The site on this VapC toxin family PIN domain ribonuclease, from Pseudomonadota, posed a problem of mixed chemistry. Its largely helical surface set leucine, methionine, valine and tryptophan among charged and polar groups, so a binder had to cover hydrophobic side chains without leaving their polar neighbours buried and unpaired.

Target sequence: MAFVVDNSVVVGWHLSSQTTAYSDSVLKAMVTNTAHVPGLWVLEFSNVMRKALLAKKITQSRCQEIFLMQKSLALSVHPDVSDPAENLALAMRYQLSSYDAAYLELAMRLHLPVATSDGALRDASVAAGVGVFTPK

Starting nanobody: QVQLQESGGGLVQAGGSLRLSCAASGSISSIIFIGWYRQAPGKQRELVAHSNIGGAAVYADSVKGRFTISRDNAKNTVYLQMNSLKPEDTAVYYCNAILVTSSGTLEAYWGQGTQVTVSS

Here is the predicted structure of the unmutated complex.
Amino acid sequence: MAFVVDNSVVVGWHLSSQTTAYSDSVLKAMVTNTAHVPGLWVLEFSNVMRKALLAKKITQSRCQEIFLMQKSLALSVHPDVSDPAENLALAMRYQLSSYDAAYLELAMRLHLPVATSDGALRDASVAAGVGVFTPK
Amino acid sequence: QVQLQESGGGLVQAGGSLRLSCAASGSISSIIFIGWYRQAPGKQRELVAHSNIGGAAVYADSVKGRFTISRDNAKNTVYLQMNSLKPEDTAVYYCNAILVTSSGTLEAYWGQGTQVTVSS
Repeated sequence: MAFVVDNSVVVGWHLSSQTTAYSDSVLKAMVTNTAHVPGLWVLEFSNVMRKALLAKKITQSRCQEIFLMQKSLALSVHPDVSDPAENLALAMRYQLSSYDAAYLELAMRLHLPVATSDGALRDASVAAGVGVFTPK
Repeated sequence: QVQLQESGGGLVQAGGSLRLSCAASGSISSIIFIGWYRQAPGKQRELVAHSNIGGAAVYADSVKGRFTISRDNAKNTVYLQMNSLKPEDTAVYYCNAILVTSSGTLEAYWGQGTQVTVSS
């Protein structure tokens, strides 16, 4: 099976303060599933790590280990293909931020459900017909 | 606590084959990924092959078609069959396991490494 994964879920796999029962359940599903992210995920994840380093929530050594583990998780990173007008149209259609619309666009293009606990992206995923990834 | 023990490294001529083994012991029920990284002198540690428990494998482009990862879940052991070895494959090979902790986060464990040297 496969799914598109929201950055906040991925962050919950590495930062215990961000971990939820849902992020844990999605992580355990990685045993038998592949996860996909839009290209902007690279910037979102890197920025979360940058903030965690500055706040001393992780060490440099821990951050390096997190990036090595990300290689093993083999998240499939997809270049964004939408131009700004297409992204805006999707964001307005489904009442999302432009960032969340990139996740929804990828899910629609791949015909995959979205792993998210964000209410707006969850509702949009249902409305767009791709659905929400429910582990277990 | 997980412990990882590599074996099977050594000196081999270019074109030859080696089979690496990594036996996992300890609190192994939480392992979700296991496999191999390598580090050549002066280079950063890089992924070679990793496998989830479900059997899906990821390979570095430089080893695809030459290396095969396999697992014996009953023995908690992962293998790396390395065929058509090249001098560029010379490195210390590290077994790596990724676990889910009780708090729902990831932790990595590493073996001590086994040297593979491919002579021309």

All complexes were computer models, and the binding outcomes were predicted from them rather than measured. Each mutant was built on, and compared with, the best design so far, called the baseline.

## Mutant 1: position 58

Val58 to Pro in CDR2 was predicted to be tolerated, and the baseline stood. Proline lay against target Ala74 as valine had. Hydrogen bonds to target Ser72 and Glu65 disappeared elsewhere, without evident cost.

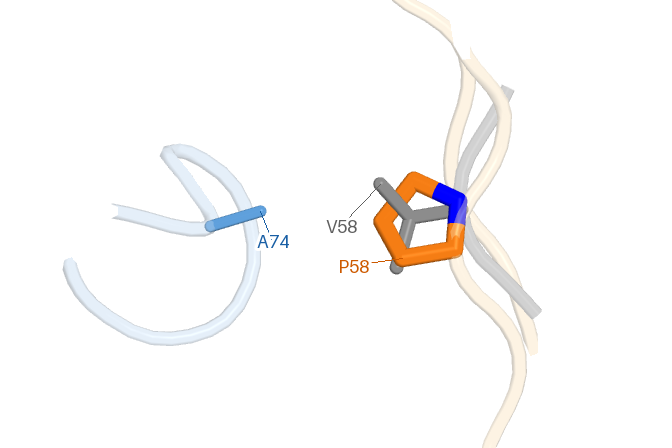
Val58 to Pro beside target Ala74, with the old side chain gray, the new one orange and the target blue. Throughout, dashed lines are the polar contacts of just the one model drawn; the text goes by what most predictions agree on, which may be fewer bonds.

## Mutant 2: position 108

Ala108 to Ser in CDR3 came out ahead in the prediction and entered the baseline. Both residues rested against target Glu65 and Met69, but alanine hydrogen-bonded to Glu65 through its backbone, whereas serine used its side chain. Pairing a hydroxyl with a carboxylate may have helped in this setting.

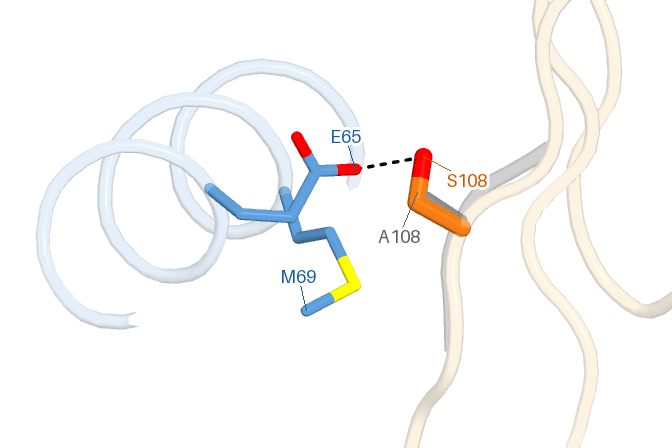
Ala108 to Ser with target Glu65 and Met69.

## Mutant 3: positions 105 and 107

With Thr105 to Ala and Glu107 to Tyr, predicted binding was far weaker. Alanine still reached target Ser16 but lost Trp13, and neutral tyrosine gave up a salt bridge to target Arg62. Binder Asn52 also loosened its hold, so several losses could have contributed.

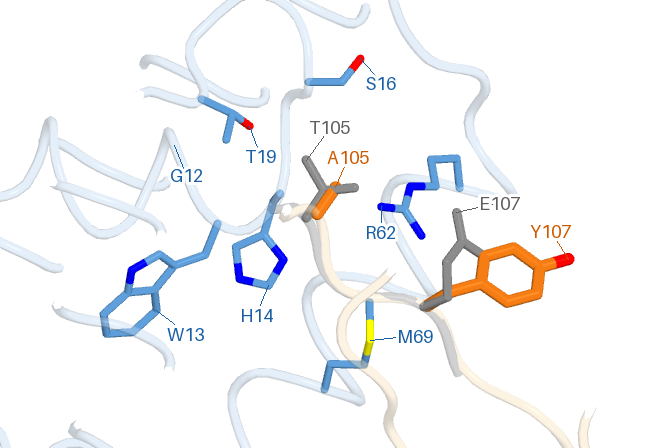
Thr105 to Ala and Glu107 to Tyr near target Trp13, Ser16 and Arg62.

## Mutant 4: positions 32 and 52

Ile32 to Leu in CDR1 and Asn52 to Ser in CDR2 were together predicted to be advantageous, and both were kept. Leucine covered the same target residues, Leu27 and Val31. Serine retained the hydrogen bond to the target backbone at Val31, but not at Met30. With further contacts lost elsewhere, the interface offered no clear explanation for the gain.

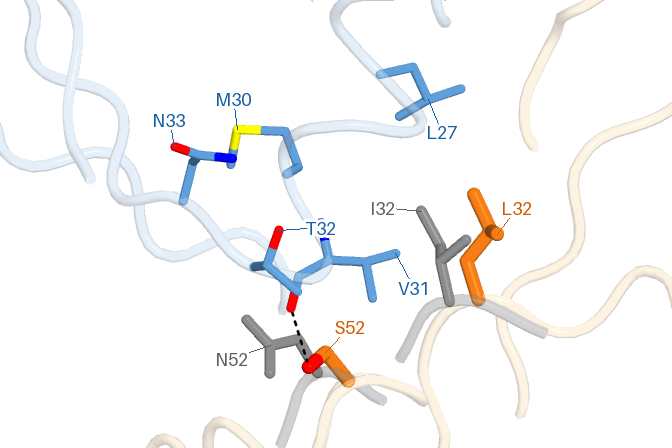
Ile32 to Leu and Asn52 to Ser by target Leu27, Met30 and Val31.

## Mutant 5: positions 33 and 104

Phe33 to Tyr with Gly104 to Asp fell far behind in the prediction. Phenylalanine had nestled against target Met30 and Leu73; tyrosine left Met30 and hydrogen-bonded to the target backbone at Met69. Aspartate gained a salt bridge to target Lys28, while binder Val100 lost target Leu27. The new polar contacts may have been poor compensation for the disturbed hydrophobic ones.

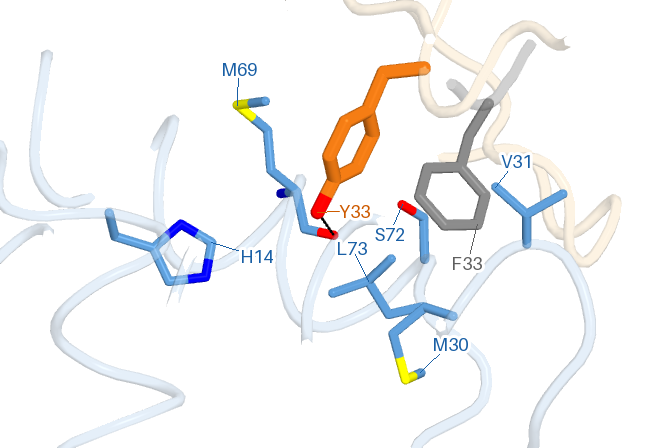
Phe33 to Tyr among target Met30, Met69 and Leu73.

## Mutant 6: positions 33 and 103

Phe33 to Val and Ser103 to Asn were predicted to be highly damaging as a pair. The short valine reached neither Met30 nor Leu73 of the target. Binder residue 103 only grazed target Thr19 before and after, making the missing ring the likelier cause.

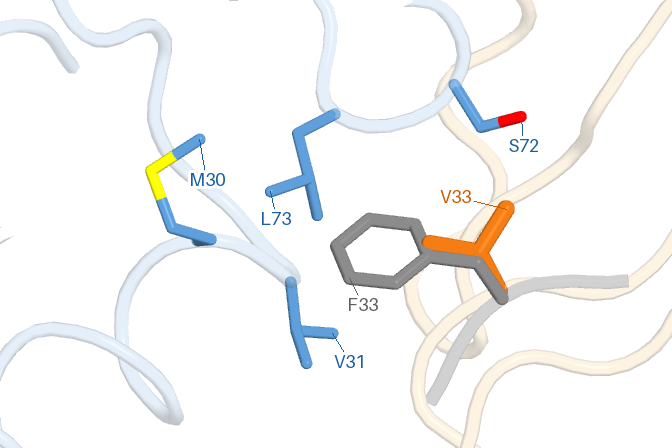
Phe33 to Val with target Met30, Ser72 and Leu73.

## Mutant 7: positions 28 and 105

Ile28 to Leu and Thr105 to Val left predicted binding about level, and neither was adopted. Binder residue 28 had no lasting contact in either form. Valine, similar in shape to threonine, stayed against target Ser16 and traded Trp13 for His14.

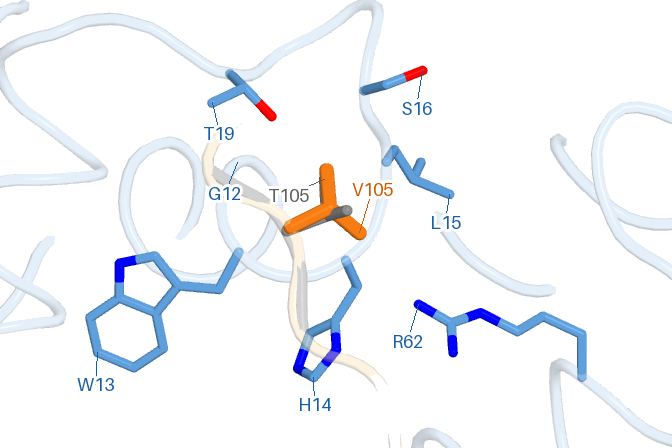
Thr105 to Val beside target Trp13, His14 and Ser16.

## Mutant 8: positions 33 and 54

Combining Phe33 to Tyr with Gly54 to Pro made predicted binding much weaker. Proline met target Thr32, Asn33 and Thr34, where glycine had merely skimmed the surface. However, tyrosine moved from target Met30 and Leu73 to Ser72, and binder Tyr37 and His50 lost hydrogen bonds to target Leu68 and Ser72, respectively. Added contact at the edge apparently could not offset a disturbed centre.

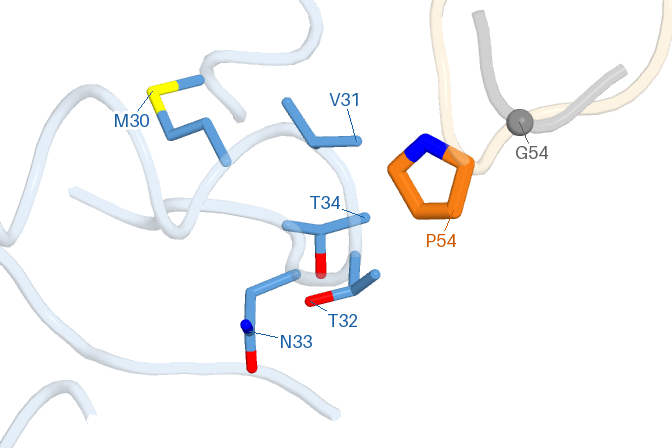
Gly54 to Pro near target Thr32, Asn33 and Thr34, with the old binder superimposed on the new pose.

## Mutant 9: positions 54 and 104

Gly54 to Pro and Gly104 to Tyr came out far behind in the prediction. Tyrosine settled against target Thr19 and Asp24, but proline hardly met the target, and CDR2 residues His50, Ile53 and Val58 all lost contacts. Replacing flexible glycine with proline may have strained that loop, though neither change was tested alone.

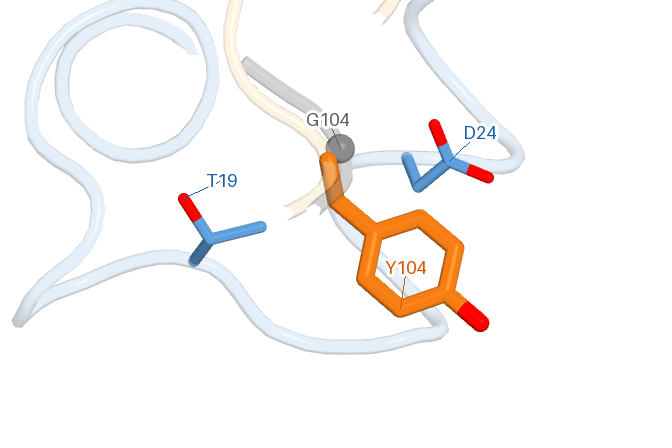
Gly104 to Tyr with target Thr19 and Asp24.

## Mutant 10: positions 54 and 105

Gly54 to Asn with Thr105 to Val was predicted to be tolerated, leaving the baseline in place. Asparagine made fuller contact with target Val31 and Thr32 than glycine had, and valine again swapped target Trp13 for His14. The extra packing brought no net benefit.

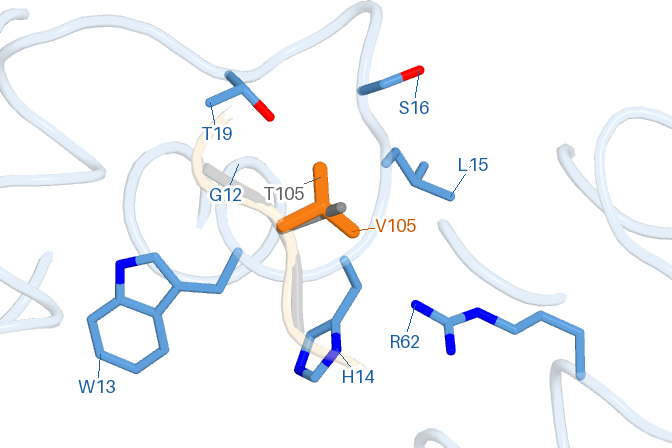
Thr105 to Val near target Trp13, His14 and Ser16.

## Mutant 11: positions 56 and 104

After Ala56 to Ile and Gly104 to His, predicted binding was stronger, and both joined the baseline. Isoleucine reached target Thr32, where alanine had made no stable contact. Histidine lay against target Asp24 and hydrogen-bonded to it, replacing glycine's glancing contacts with a donor suited to a carboxylate. Either change, or both, could have supplied the gain.

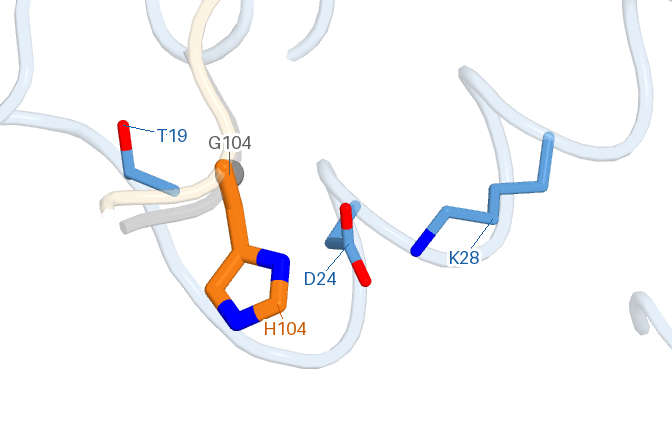
Gly104 to His among target Thr19, Asp24 and Lys28.

## Mutant 12: positions 50 and 108

His50 to Tyr with Ser108 to Asp was predicted to be severely damaging. The complex could not be modelled reliably, so the new contacts were unknown. Tyrosine may have been too large where histidine had hydrogen-bonded to target Ser72, or aspartate may have been repelled by target Glu65.

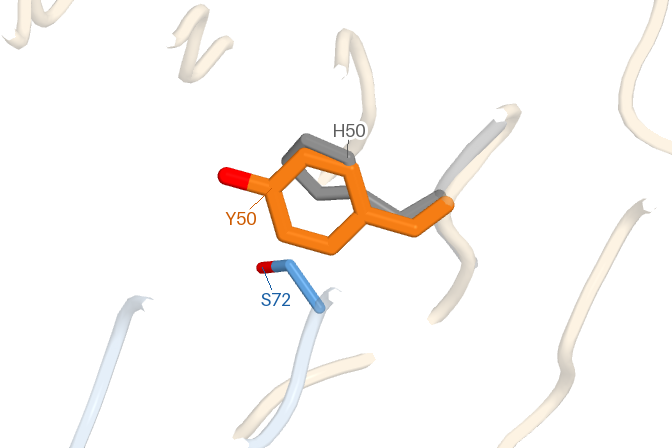
His50 to Tyr by target Ser72, with the mutant superimposed on the baseline pose.

## Mutant 13: positions 33 and 52

Phe33 to Leu and Ser52 to Ile came out behind in the prediction. Leucine touched target Ser72 instead of Met30 and Leu73, suggesting that hydrophobicity alone could not replace the ring. Isoleucine stayed against target Val31 but had no hydroxyl to bond with its backbone.

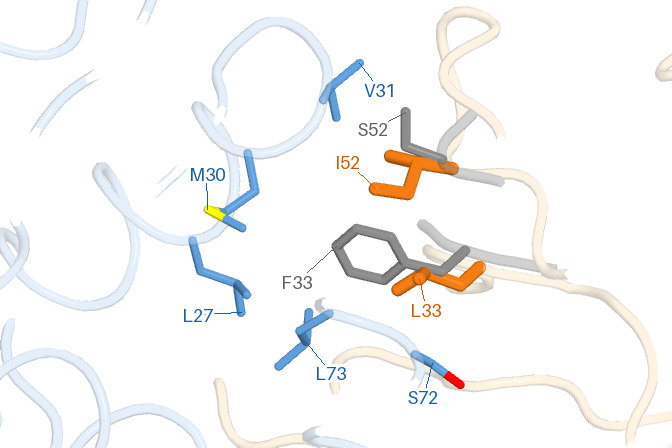
Phe33 to Leu and Ser52 to Ile with target Met30, Val31, Ser72 and Leu73.

## Mutant 14: positions 106 and 107

Leu106 to Trp and Glu107 to Asp sharply weakened predicted binding, and the binder's placement became uncertain. Leucine had fitted among target Trp13, Leu27 and Met69, whereas the glutamate by then only brushed the surface. Crowding by the bulky indole was therefore a plausible, unproven cause.

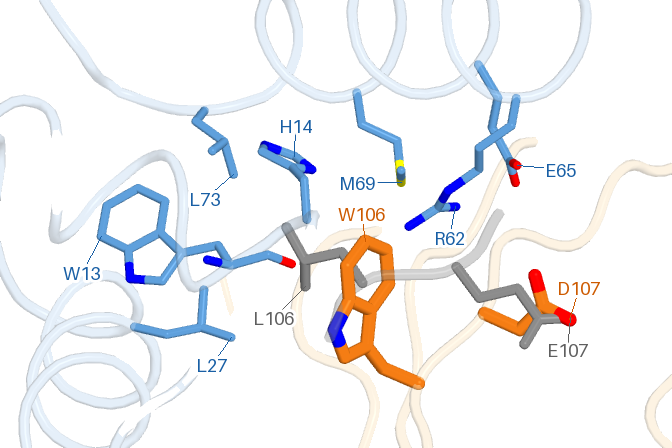
Leu106 to Trp and Glu107 to Asp, overlaid on the baseline pose, near target Trp13, Leu27, Arg62 and Met69.

## Mutant 15: position 108

Ser108 to Ala, a reversion, was predicted to be neutral, so serine stayed. Both residues touched target Glu65 and Met69 and bonded to Glu65 through their backbone. Serine's earlier side-chain bond was absent from this baseline, which may explain why its hydroxyl had become dispensable.

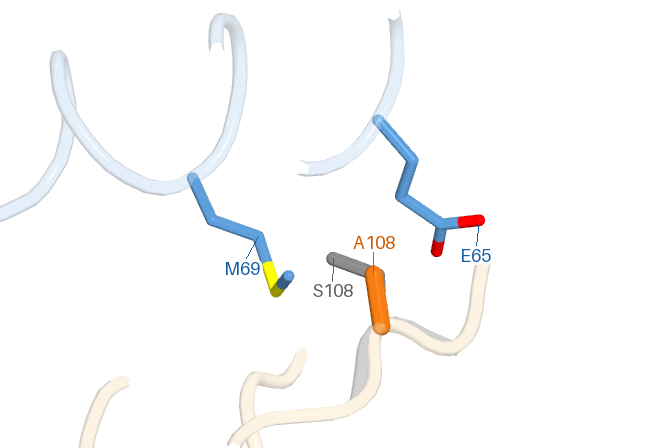
Ser108 to Ala beside target Glu65 and Met69.

## Mutant 16: positions 106 and 108

Leu106 to Pro with Ser108 to Ala landed far behind in the prediction. Proline, which lacks an amide hydrogen, lost leucine's backbone hydrogen bonds to target Trp13 and Arg62. The binder shifted, and its His104 left target Asp24. Since the alanine change alone had been tolerated, proline was the probable cause.

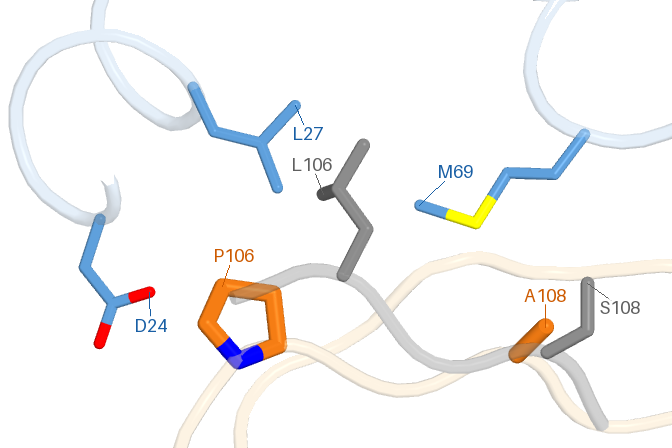
Leu106 to Pro and Ser108 to Ala with target Asp24, Leu27 and Met69, the old binder superimposed on the new pose.

## The resulting design

The best design carried Ile32 to Leu, Asn52 to Ser, Ala56 to Ile, Gly104 to His and Ala108 to Ser. It came out far ahead of the start in the prediction, with a confidently modelled interface.

Final sequence: QVQLQESGGGLVQAGGSLRLSCAASGSISSILFIGWYRQAPGKQRELVAHSSIGGIAVYADSVKGRFTISRDNAKNTVYLQMNSLKPEDTAVYYCNAILVTSSHTLESYWGQGTQVTVSS

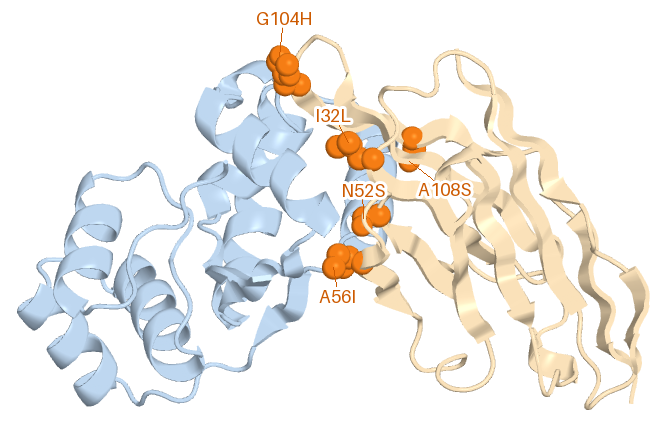
The final complex, with the target pale blue, the binder pale orange and side chains that differ from the start as orange spheres.

## What the target wanted

The predictions favored a hydrophobic centre built on binder Phe33, against target Met30 and Leu73, and binder Leu106, among target Trp13, Leu27 and Met69 with its backbone free to hydrogen-bond. Every mutant replacing either fell behind, although each carried a second change.

Around that centre, they favored hydrogen-bonding side chains: binder Tyr37 and His50 facing target Ser72, a small Ser52 facing the backbone of target Val31, and His104 facing target Asp24. Aliphatic Leu32 and Ile56 on the binder completed the packing, each having arrived with a partner. There was latitude for serine or alanine at binder position 108, threonine or valine at 105, and glycine or asparagine at 54.

The predictions argued most directly against proline at binder position 106. On the weaker evidence of paired changes, they also discouraged proline at 54, bulkier rings at 50 or 106, a nonpolar residue at 52, alanine at 105 combined with tyrosine at 107, and a negative charge at 108 beside target Glu65.